A binder at this site on the TIGR01244 family sulfur transferase from Alteromonadaceae has to cover aliphatic side chains on two helices while accommodating the charged groups, hydroxyls and exposed loop backbone around them. Burying the hydrocarbon is favorable, but each polar group buried with it loses water and needs another partner. Here a nanobody is altered stepwise, and each mutant is compared with the baseline, the best design up to that point. All structures and outcomes are computed rather than measured, with changes in binding read from the score that a structure prediction model gives each interface.

The target sequence is: MSIVNLNDHFSVSGELNKQQLSELIENGLTMLINVRPDNETDQQKTSREWKLLCDSLGVSYQHIPVNSGCYAKQQIALFKQVLEQQNGLVHCFCRSGTRAAHLWALSQKEQSSFQQLQRICSSKGYDLSAIKDYFAD

The starting nanobody is: QVQLQESGGGLVQAGGSLRLSCAASGTGNTSTLMGWYRQAPGKEREFVATITSRGNANYADSVKGRFTISRDNAKNTVYLQMNSLKPEDTAVYYCAVHLLDEGLPVYWGQGTQVTVSS

Folding the sequences together gives this model.
Amino acid sequence: MSIVNLNDHFSVSGELNKQQLSELIENGLTMLINVRPDNETDQQKTSREWKLLCDSLGVSYQHIPVNSGCYAKQQIALFKQVLEQQNGLVHCFCRSGTRAAHLWALSQKEQSSFQQLQRICSSKGYDLSAIKDYFAD
Amino acid sequence: QVQLQESGGGLVQAGGSLRLSCAASGTGNTSTLMGWYRQAPGKEREFVATITSRGNANYADSVKGRFTISRDNAKNTVYLQMNSLKPEDTAVYYCAVHLLDEGLPVYWGQGTQVTVSS
């Protein structure tokens, strides 16, 4: 899966390979967010392995495991807090990038309408229809 | 073969400054992430700062505002300017170079001692 920029400071993808991680680092990556639960597939790098790799590279790392469509208020709040602490590039991945795009949009709820966020994400291949009800409140 | 030579460590009183240098050789034409890590006695090695060849720098929270990383790409050398030093900055400081390719290999220097006296 390719790396998709949702704005100048935030990107999403499926699970990264080392080439993609190198590219992100060269472009100023400061924070990697993994929203993929461990053990979704047999050969998946675990969160612990990701943390060890990020530590060795001087990249901050956060694991916020979520299942598709199941985004709790505390997970959204942590995601928003992590984004607000960074001045550089932040990247978030899961299996395909969809959960990452969903959490990003939910974290932007106070700054942007659902329609604006859907326009941004859908133009980049990520549909937000499944999270529309989160914006009703 | 990638080789790293650190210099600039020593003894300094709290509030003082030191500048570390690390020259890298054997990196070829591959883009690099250069940086500094430190290890105090009885503790794990911890991240201090990194910088890409494009100048994108990242810092540990404990050193932000006090330490500045920089690099000279022509000399393939990374520097760490350490200001407002505190006794808790006492550690062996290691230079590290990651090759930013598909393998992401890392190479370490031998380390240089920084001691900050109260």
């Amino acid at each position: 899966m390719s790396i998709v920029n949702l704005n100048d400071h935030f990107s999403v993808s499926g699970e990264l390979n080392k080439q993609q991680l190198s590219e992100l680092i060269e472009n100023g990556l400061t924070m990697l967010i993994n929203v993929r639960p461990d053990n979704e597939t047999d050969q998946q790098k675990t969160s612990r392995e990701w943390k060890l790799l990020c530590d060795s590279l001087g990249v901050s790392y956060q694991h916020i495991p979520v299942n598709s469509g199941c985004y709790a208020k505390q997970q959204i709040a942590l995601f928003k807090q992590v984004l607000e602490q960074q001045n550089g590039l932040v990247h978030c991945f899961c299996r395909s990038g969809t959960r990452a795009a969903h959490l990003w949009a939910l974290s932007q709820k106070e700054q942007s309408s659902f329609q604006q966020l859907q326009r941004i994400c859908s133009s980049k291949g990520y549909d937000l229809s499944a999270i529309k009800d989160y914006f009703a409140d | 073969q990638v080789q790293l030579q650190e210099s600039g460590g020593g003894l300094v009183q709290a509030g003082g400054s030191l500048r570390l240098s690390c020259a890298a050789s054997g990196t070829g034409n591959t883009s690099t992430l250069m940086g500094w890590y430190r290890q105090a006695p009885g503790k794990e090695r911890e991240f201090v700062a990194t910088i890409t060849s494009r100048g994108n720098a990242n810092y540990a929270d404990s050193v932000k505002g006090r330490f500045t990383i920089s690099r000279d790409n022509a000399k393939n050398t990374v520097y760490l300017q350490m200001n407002s030093l505190k006794p808790e900055d006492t550690a062996v400081y290691y230079c590290a170079v990651h090759l930013l390719d598909e393998g992401l290999p890392v190479y370490w220097g031998q380390g240089t001692q920084v001691t900050v006296s109260s």

Numbering is sequential along each chain and follows no antibody scheme. In the starting model, binder L33, L100 and L104 together cover target L21, I25 and L57. Binder S31 and R54 hydrogen-bond to target E26 and N27, respectively, while binder Y37 and F47, both framework residues, lie against target S56 and G58.

The CDR2 mutant S53Y/N58S scores far below the starting design. Binder S53 originally only grazes target E26, whereas binder N58 rests on target T30 and hydrogen-bonds to the backbone of target G58. The mutant cannot be placed reliably. Serine may be too short to keep the asparagine's contacts, or tyrosine may crowd the rim, but the two effects are not separated.

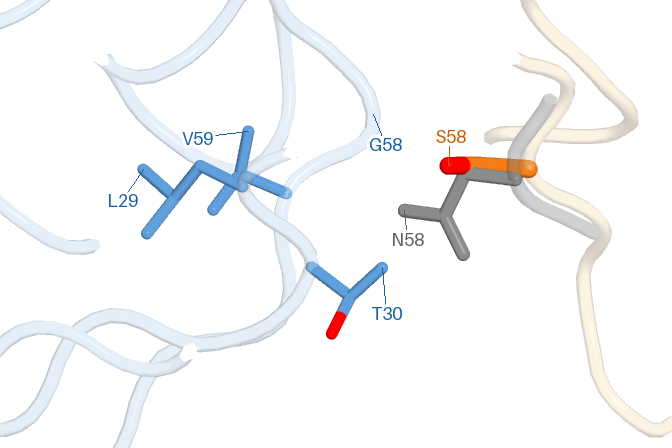
Binder N58S, with the old side chain in gray, the new one in orange, and target L29, T30, G58 and V59 in blue. Here and below, any dashes link polar atoms that lie close in one sampled model; a bond that most other predictions lack is treated as absent in the text.

With L100Q in CDR3, predicted affinity falls sharply. The leucine sits against target S22, I25 and E26 on one helix, and no dependable binding geometry emerges without it. Glutamine is of comparable size, so the likely cost is a polar amide placed over the target's isoleucine.

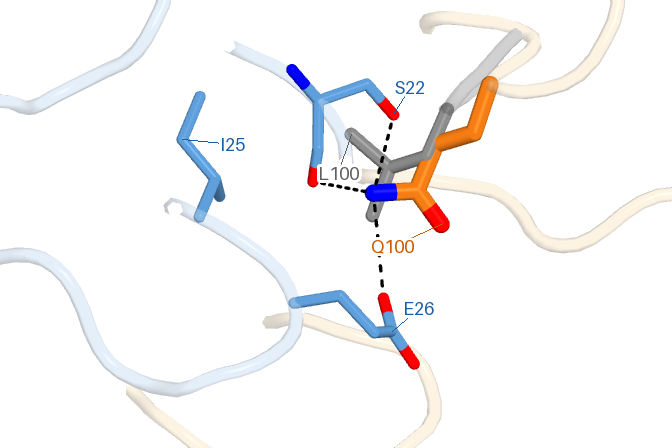
Binder L100Q beside target S22, I25 and E26.

L100T/L104G is far inferior by the score. It alters both CDR3 leucines, the second of which covers target K18, L21 and L57, and leaves the nanobody's position uncertain. Threonine is shorter and more polar and glycine has no side chain, so much of the loop's nonpolar contact is presumably lost.

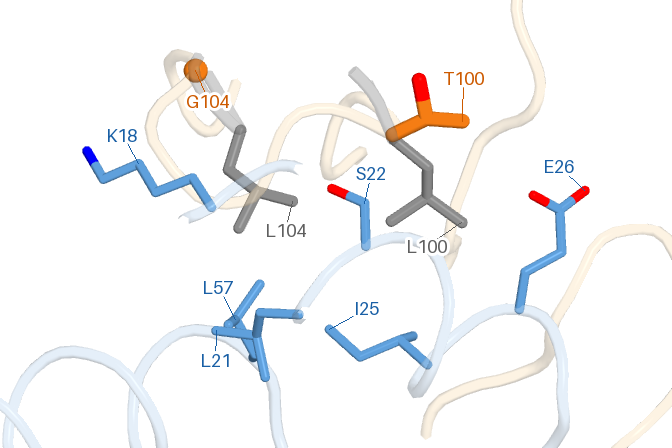
Binder L100T/L104G laid onto the baseline pose, with target K18, L21, S22, I25, E26 and L57.

For N56S/H98N, the modelled interface deteriorates. In CDR2, binder N56 hydrogen-bonds to the backbone of target E26 and lies on target G28, but serine merely brushes that glycine. In CDR3, asparagine keeps the histidine's contact with target L57 but loses its hydrogen bond to the backbone of target S56. Binder Y37 gains a bond to the backbone of target D55, while binder R54 loses its packing on target E26 and binder D101 its backbone bond to target S22. The two smaller side chains together appear to loosen the fit.

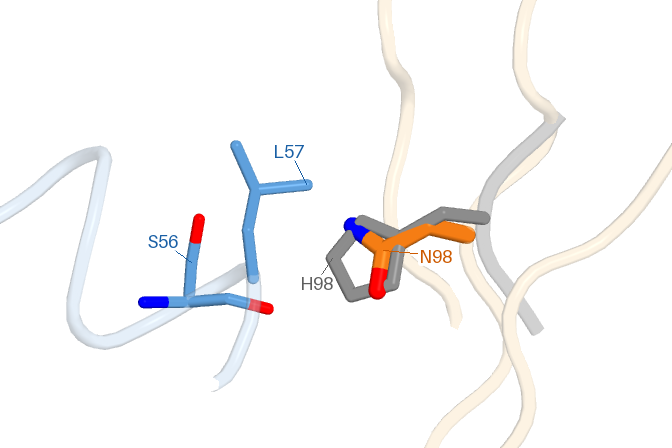
Binder H98N beside target S56 and L57.

L33F/L100R scores far below the baseline. Binder L33, in CDR1, bridges target I25 and L57, and binder L100 also touches that isoleucine. The mutant gives no trustworthy contacts to compare, but either a bulky ring or a charge on this aliphatic patch could be responsible.

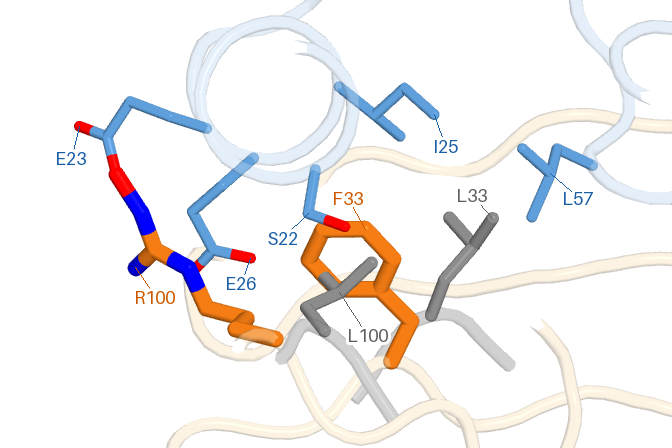
Binder L33F/L100R with target S22, E23, I25, E26 and L57.

The single replacement N58E brings a large fall in predicted affinity. Asparagine can donate a hydrogen bond to the backbone at target G58, whereas glutamate cannot and would bring negative charge near the loop's carbonyls. This explanation is an inference, as the mutant complex is poorly defined.

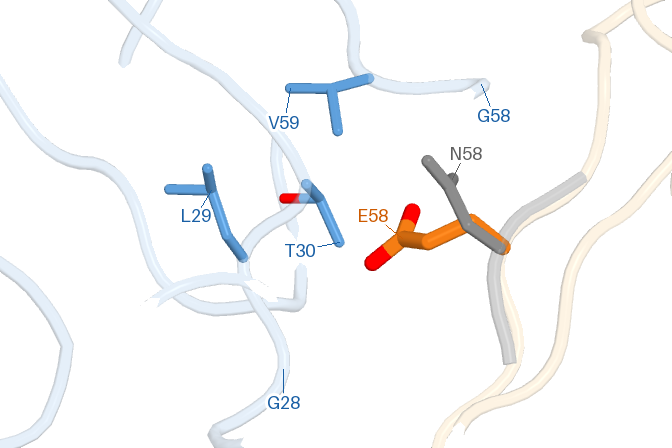
Binder N58E superimposed on the baseline pose, with target G28, L29, T30, G58 and V59.

L104G on its own is far inferior by the score. Removing the side chain that covers target K18, L21 and L57 is enough to make the docking unreliable, even with binder L100 intact. Lost hydrophobic burial and a more flexible CDR3 may both contribute.

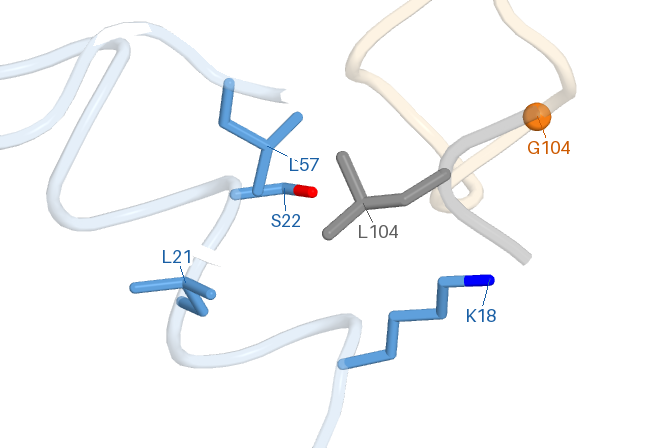
Binder L104G beside target K18, L21, S22 and L57.

With N56D, the modelled interface deteriorates severely. Aspartate preserves the shape of the asparagine that bonds to the backbone of target E26, yet no convincing complex results. A carboxylate probably suits neither that backbone nor the acidic side chain attached to it.

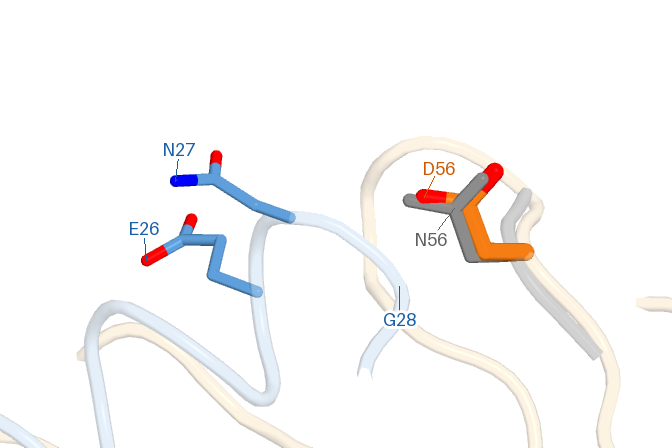
Binder N56D laid onto the baseline pose, near target E26, N27 and G28.

L100Y scores far below the baseline, which is still the starting design. The leucine's fit against target S22, I25 and E26 gives way to an uncertain arrangement. Tyrosine offers ample nonpolar surface, which suggests that size and shape matter here as well as polarity.

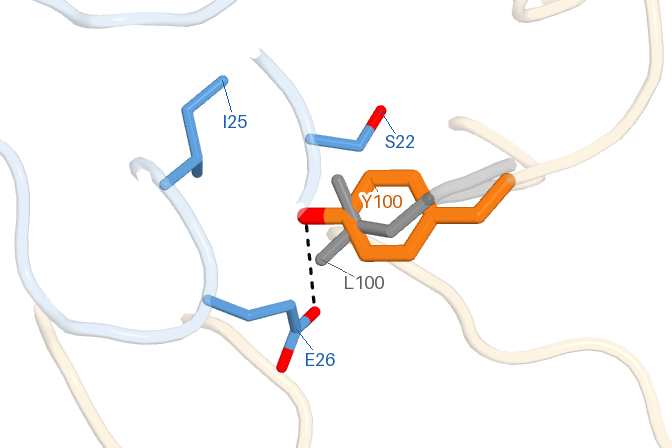
Binder L100Y with target S22, I25 and E26.

With N56Y/H98F, predicted affinity rises, and both replacements enter the baseline. Binder Y56 gives up the asparagine's backbone hydrogen bond but spreads across target E26, N27 and G28. Binder F98 likewise loses the histidine's bond while staying on target L57. Elsewhere, the backbone bond to target S22 passes from binder D101 to L100, binder D101 approaches the like charge of target E26, and binder L104 loses contact with target L21. Aromatic packing seems to outweigh these costs, although neither ring can be credited separately.

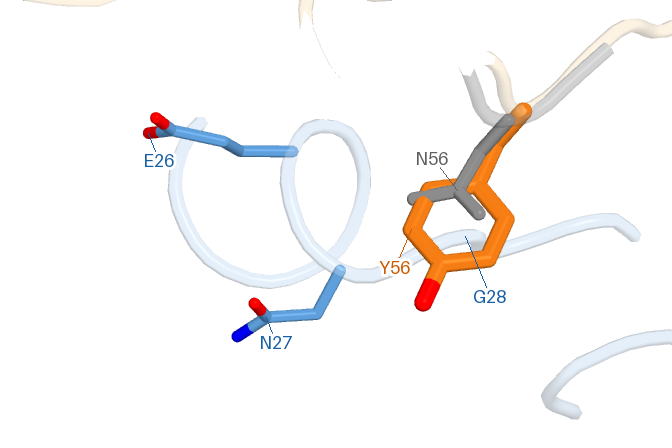
Binder N56Y beside target E26, N27 and G28.

L100K/G103D is far inferior to the new baseline by the score. Beforehand, binder L100 lies on target S22 and E26, and binder G103 in CDR3 scarcely reaches target K18. Aspartate might in principle pair with that lysine, but there is no reliable structure to show it. Given the earlier single replacements at binder position 100, losing the leucine is a plausible cause.

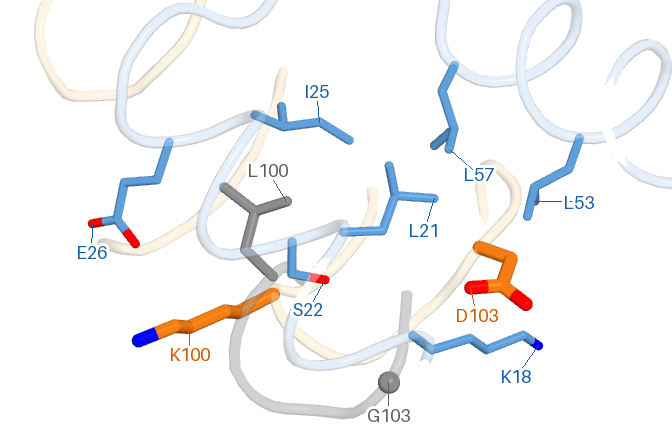
Binder L100K/G103D overlaid on the baseline pose, with target residues including K18, S22, I25 and E26.

For L33F/G103A, predicted affinity falls steeply. The model no longer settles on a binding geometry. Phenylalanine may overfill the leucine's place against target I25 and L57, or alanine may restrict a CDR3 conformation that glycine allows near target K18. Neither replacement is tested alone.

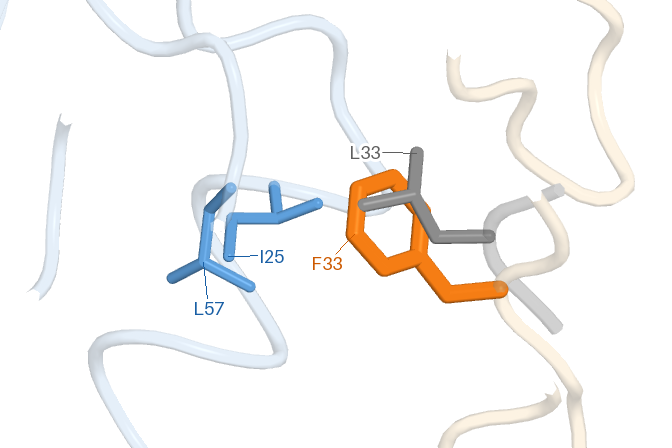
Binder L33F beside target I25 and L57.

The CDR2 mutant R54K/N58K scores below the baseline. Binder K54 reproduces the arginine's packing on target E26 and its hydrogen bond to target N27. Binder N58 bonds to the backbone of target L29 in this baseline, and lysine keeps that bond while adding contact with target G58. The contacts therefore do not explain the decline, though partly burying a charge may be costly.

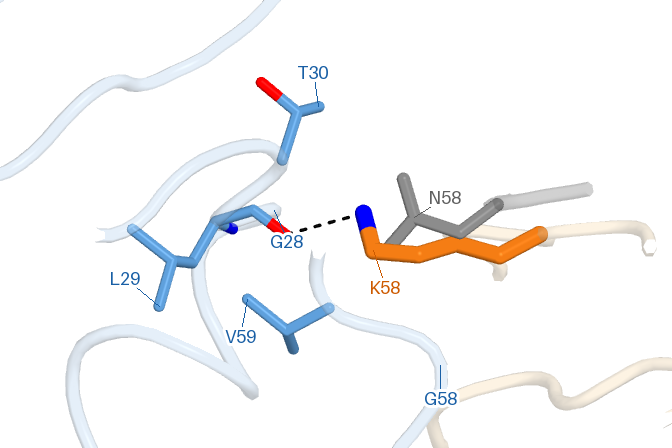
Binder N58K with target G28, L29, T30, G58 and V59.

E102R is superior by the score and is carried forward. Neither glutamate nor arginine at this CDR3 position makes a persistent contact with the target, so no direct interaction accounts for the gain. Reversing a charge beside binder D101 might ease repulsion from target E26 or alter the loop's preferred shape.

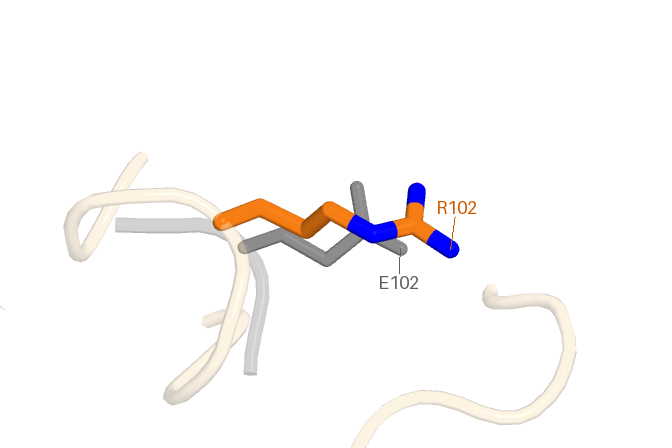
Binder E102R, with no target residue close enough to be drawn.

With Y56L/L100Y, the modelled interface deteriorates greatly. The baseline has binder Y56 across target E26, N27 and G28 and binder L100 against target S22, I25 and E26, while the mutant has no credible placement. Because L100Y alone is already very damaging in the starting design, this result says little about leucine at binder position 56.

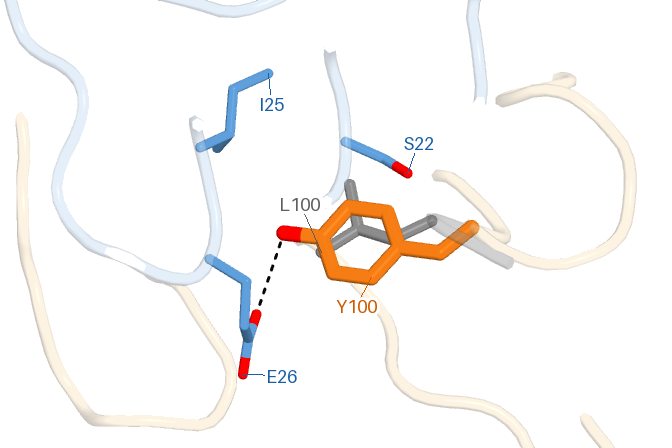
Binder L100Y near target S22, I25 and E26.

R54K/N58L scores above the baseline, and both replacements are kept. Binder K54 again preserves the arginine's contacts. Binder L58 trades the hydrogen bond to the backbone of target L29 for packing on target T30 and V59, while binder Y56 loses contact with target E26. The contrast with R54K/N58K points to the leucine, which should suit the methyl groups of threonine and valine, although the two mutants also differ by E102R.

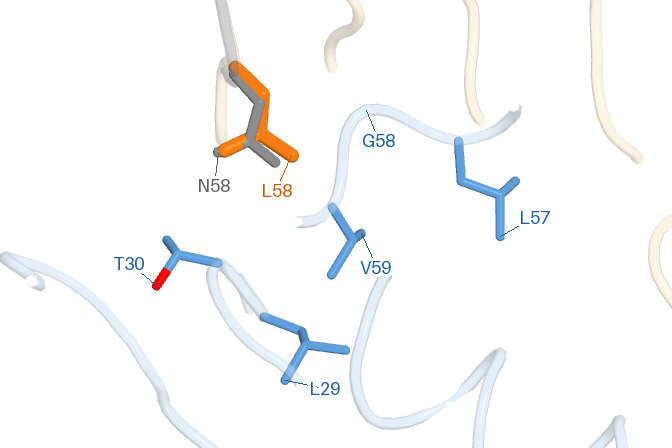
Binder N58L with target L29, T30, L57, G58 and V59.

The best design overall is thus R54K/N56Y/N58L/H98F/E102R, which scores far above the start and has a confidently predicted interface.

Its sequence is: QVQLQESGGGLVQAGGSLRLSCAASGTGNTSTLMGWYRQAPGKEREFVATITSKGYALYADSVKGRFTISRDNAKNTVYLQMNSLKPEDTAVYYCAVFLLDRGLPVYWGQGTQVTVSS

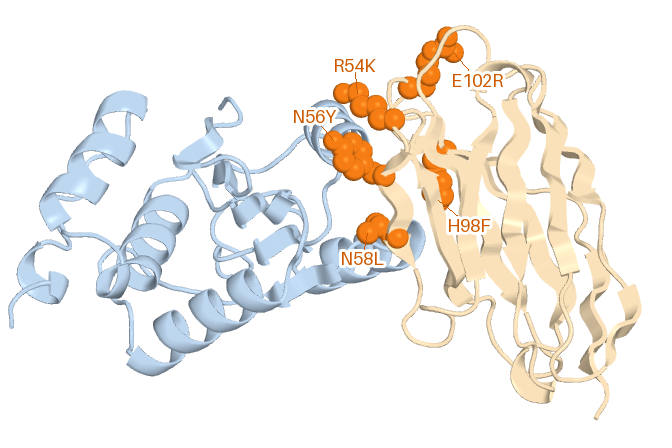
The whole final complex, with the target in pale blue, the binder in pale orange and the side chains that differ from the start as orange spheres.

For this target, the predictions favor an aliphatic center, with binder L33 on target I25, binder L100 on target S22, I25 and E26, and binder L104 on target L21 and L57. Single replacements support the need for the two CDR3 leucines, whereas the evidence for binder L33 comes only from pairs. Around this center, the predictions favor substantial uncharged side chains, even at the expense of hydrogen bonds to the target backbone. These are binder Y56 on target N27 and G28, introduced together with binder F98 on target L57, and binder L58 on target T30 and V59.

The favored design retains hydrogen bonds from binder S31, Y37 and position 54, where lysine and arginine make the same contacts, and keeps binder F47 on target G58. Arginine is preferred to glutamate at binder position 102, despite making no steady contact. The predictions argue against polar, charged or aromatic replacements for binder L100, removal of the binder L104 side chain, aspartate at binder position 56, and glutamate or, less certainly, lysine at binder position 58.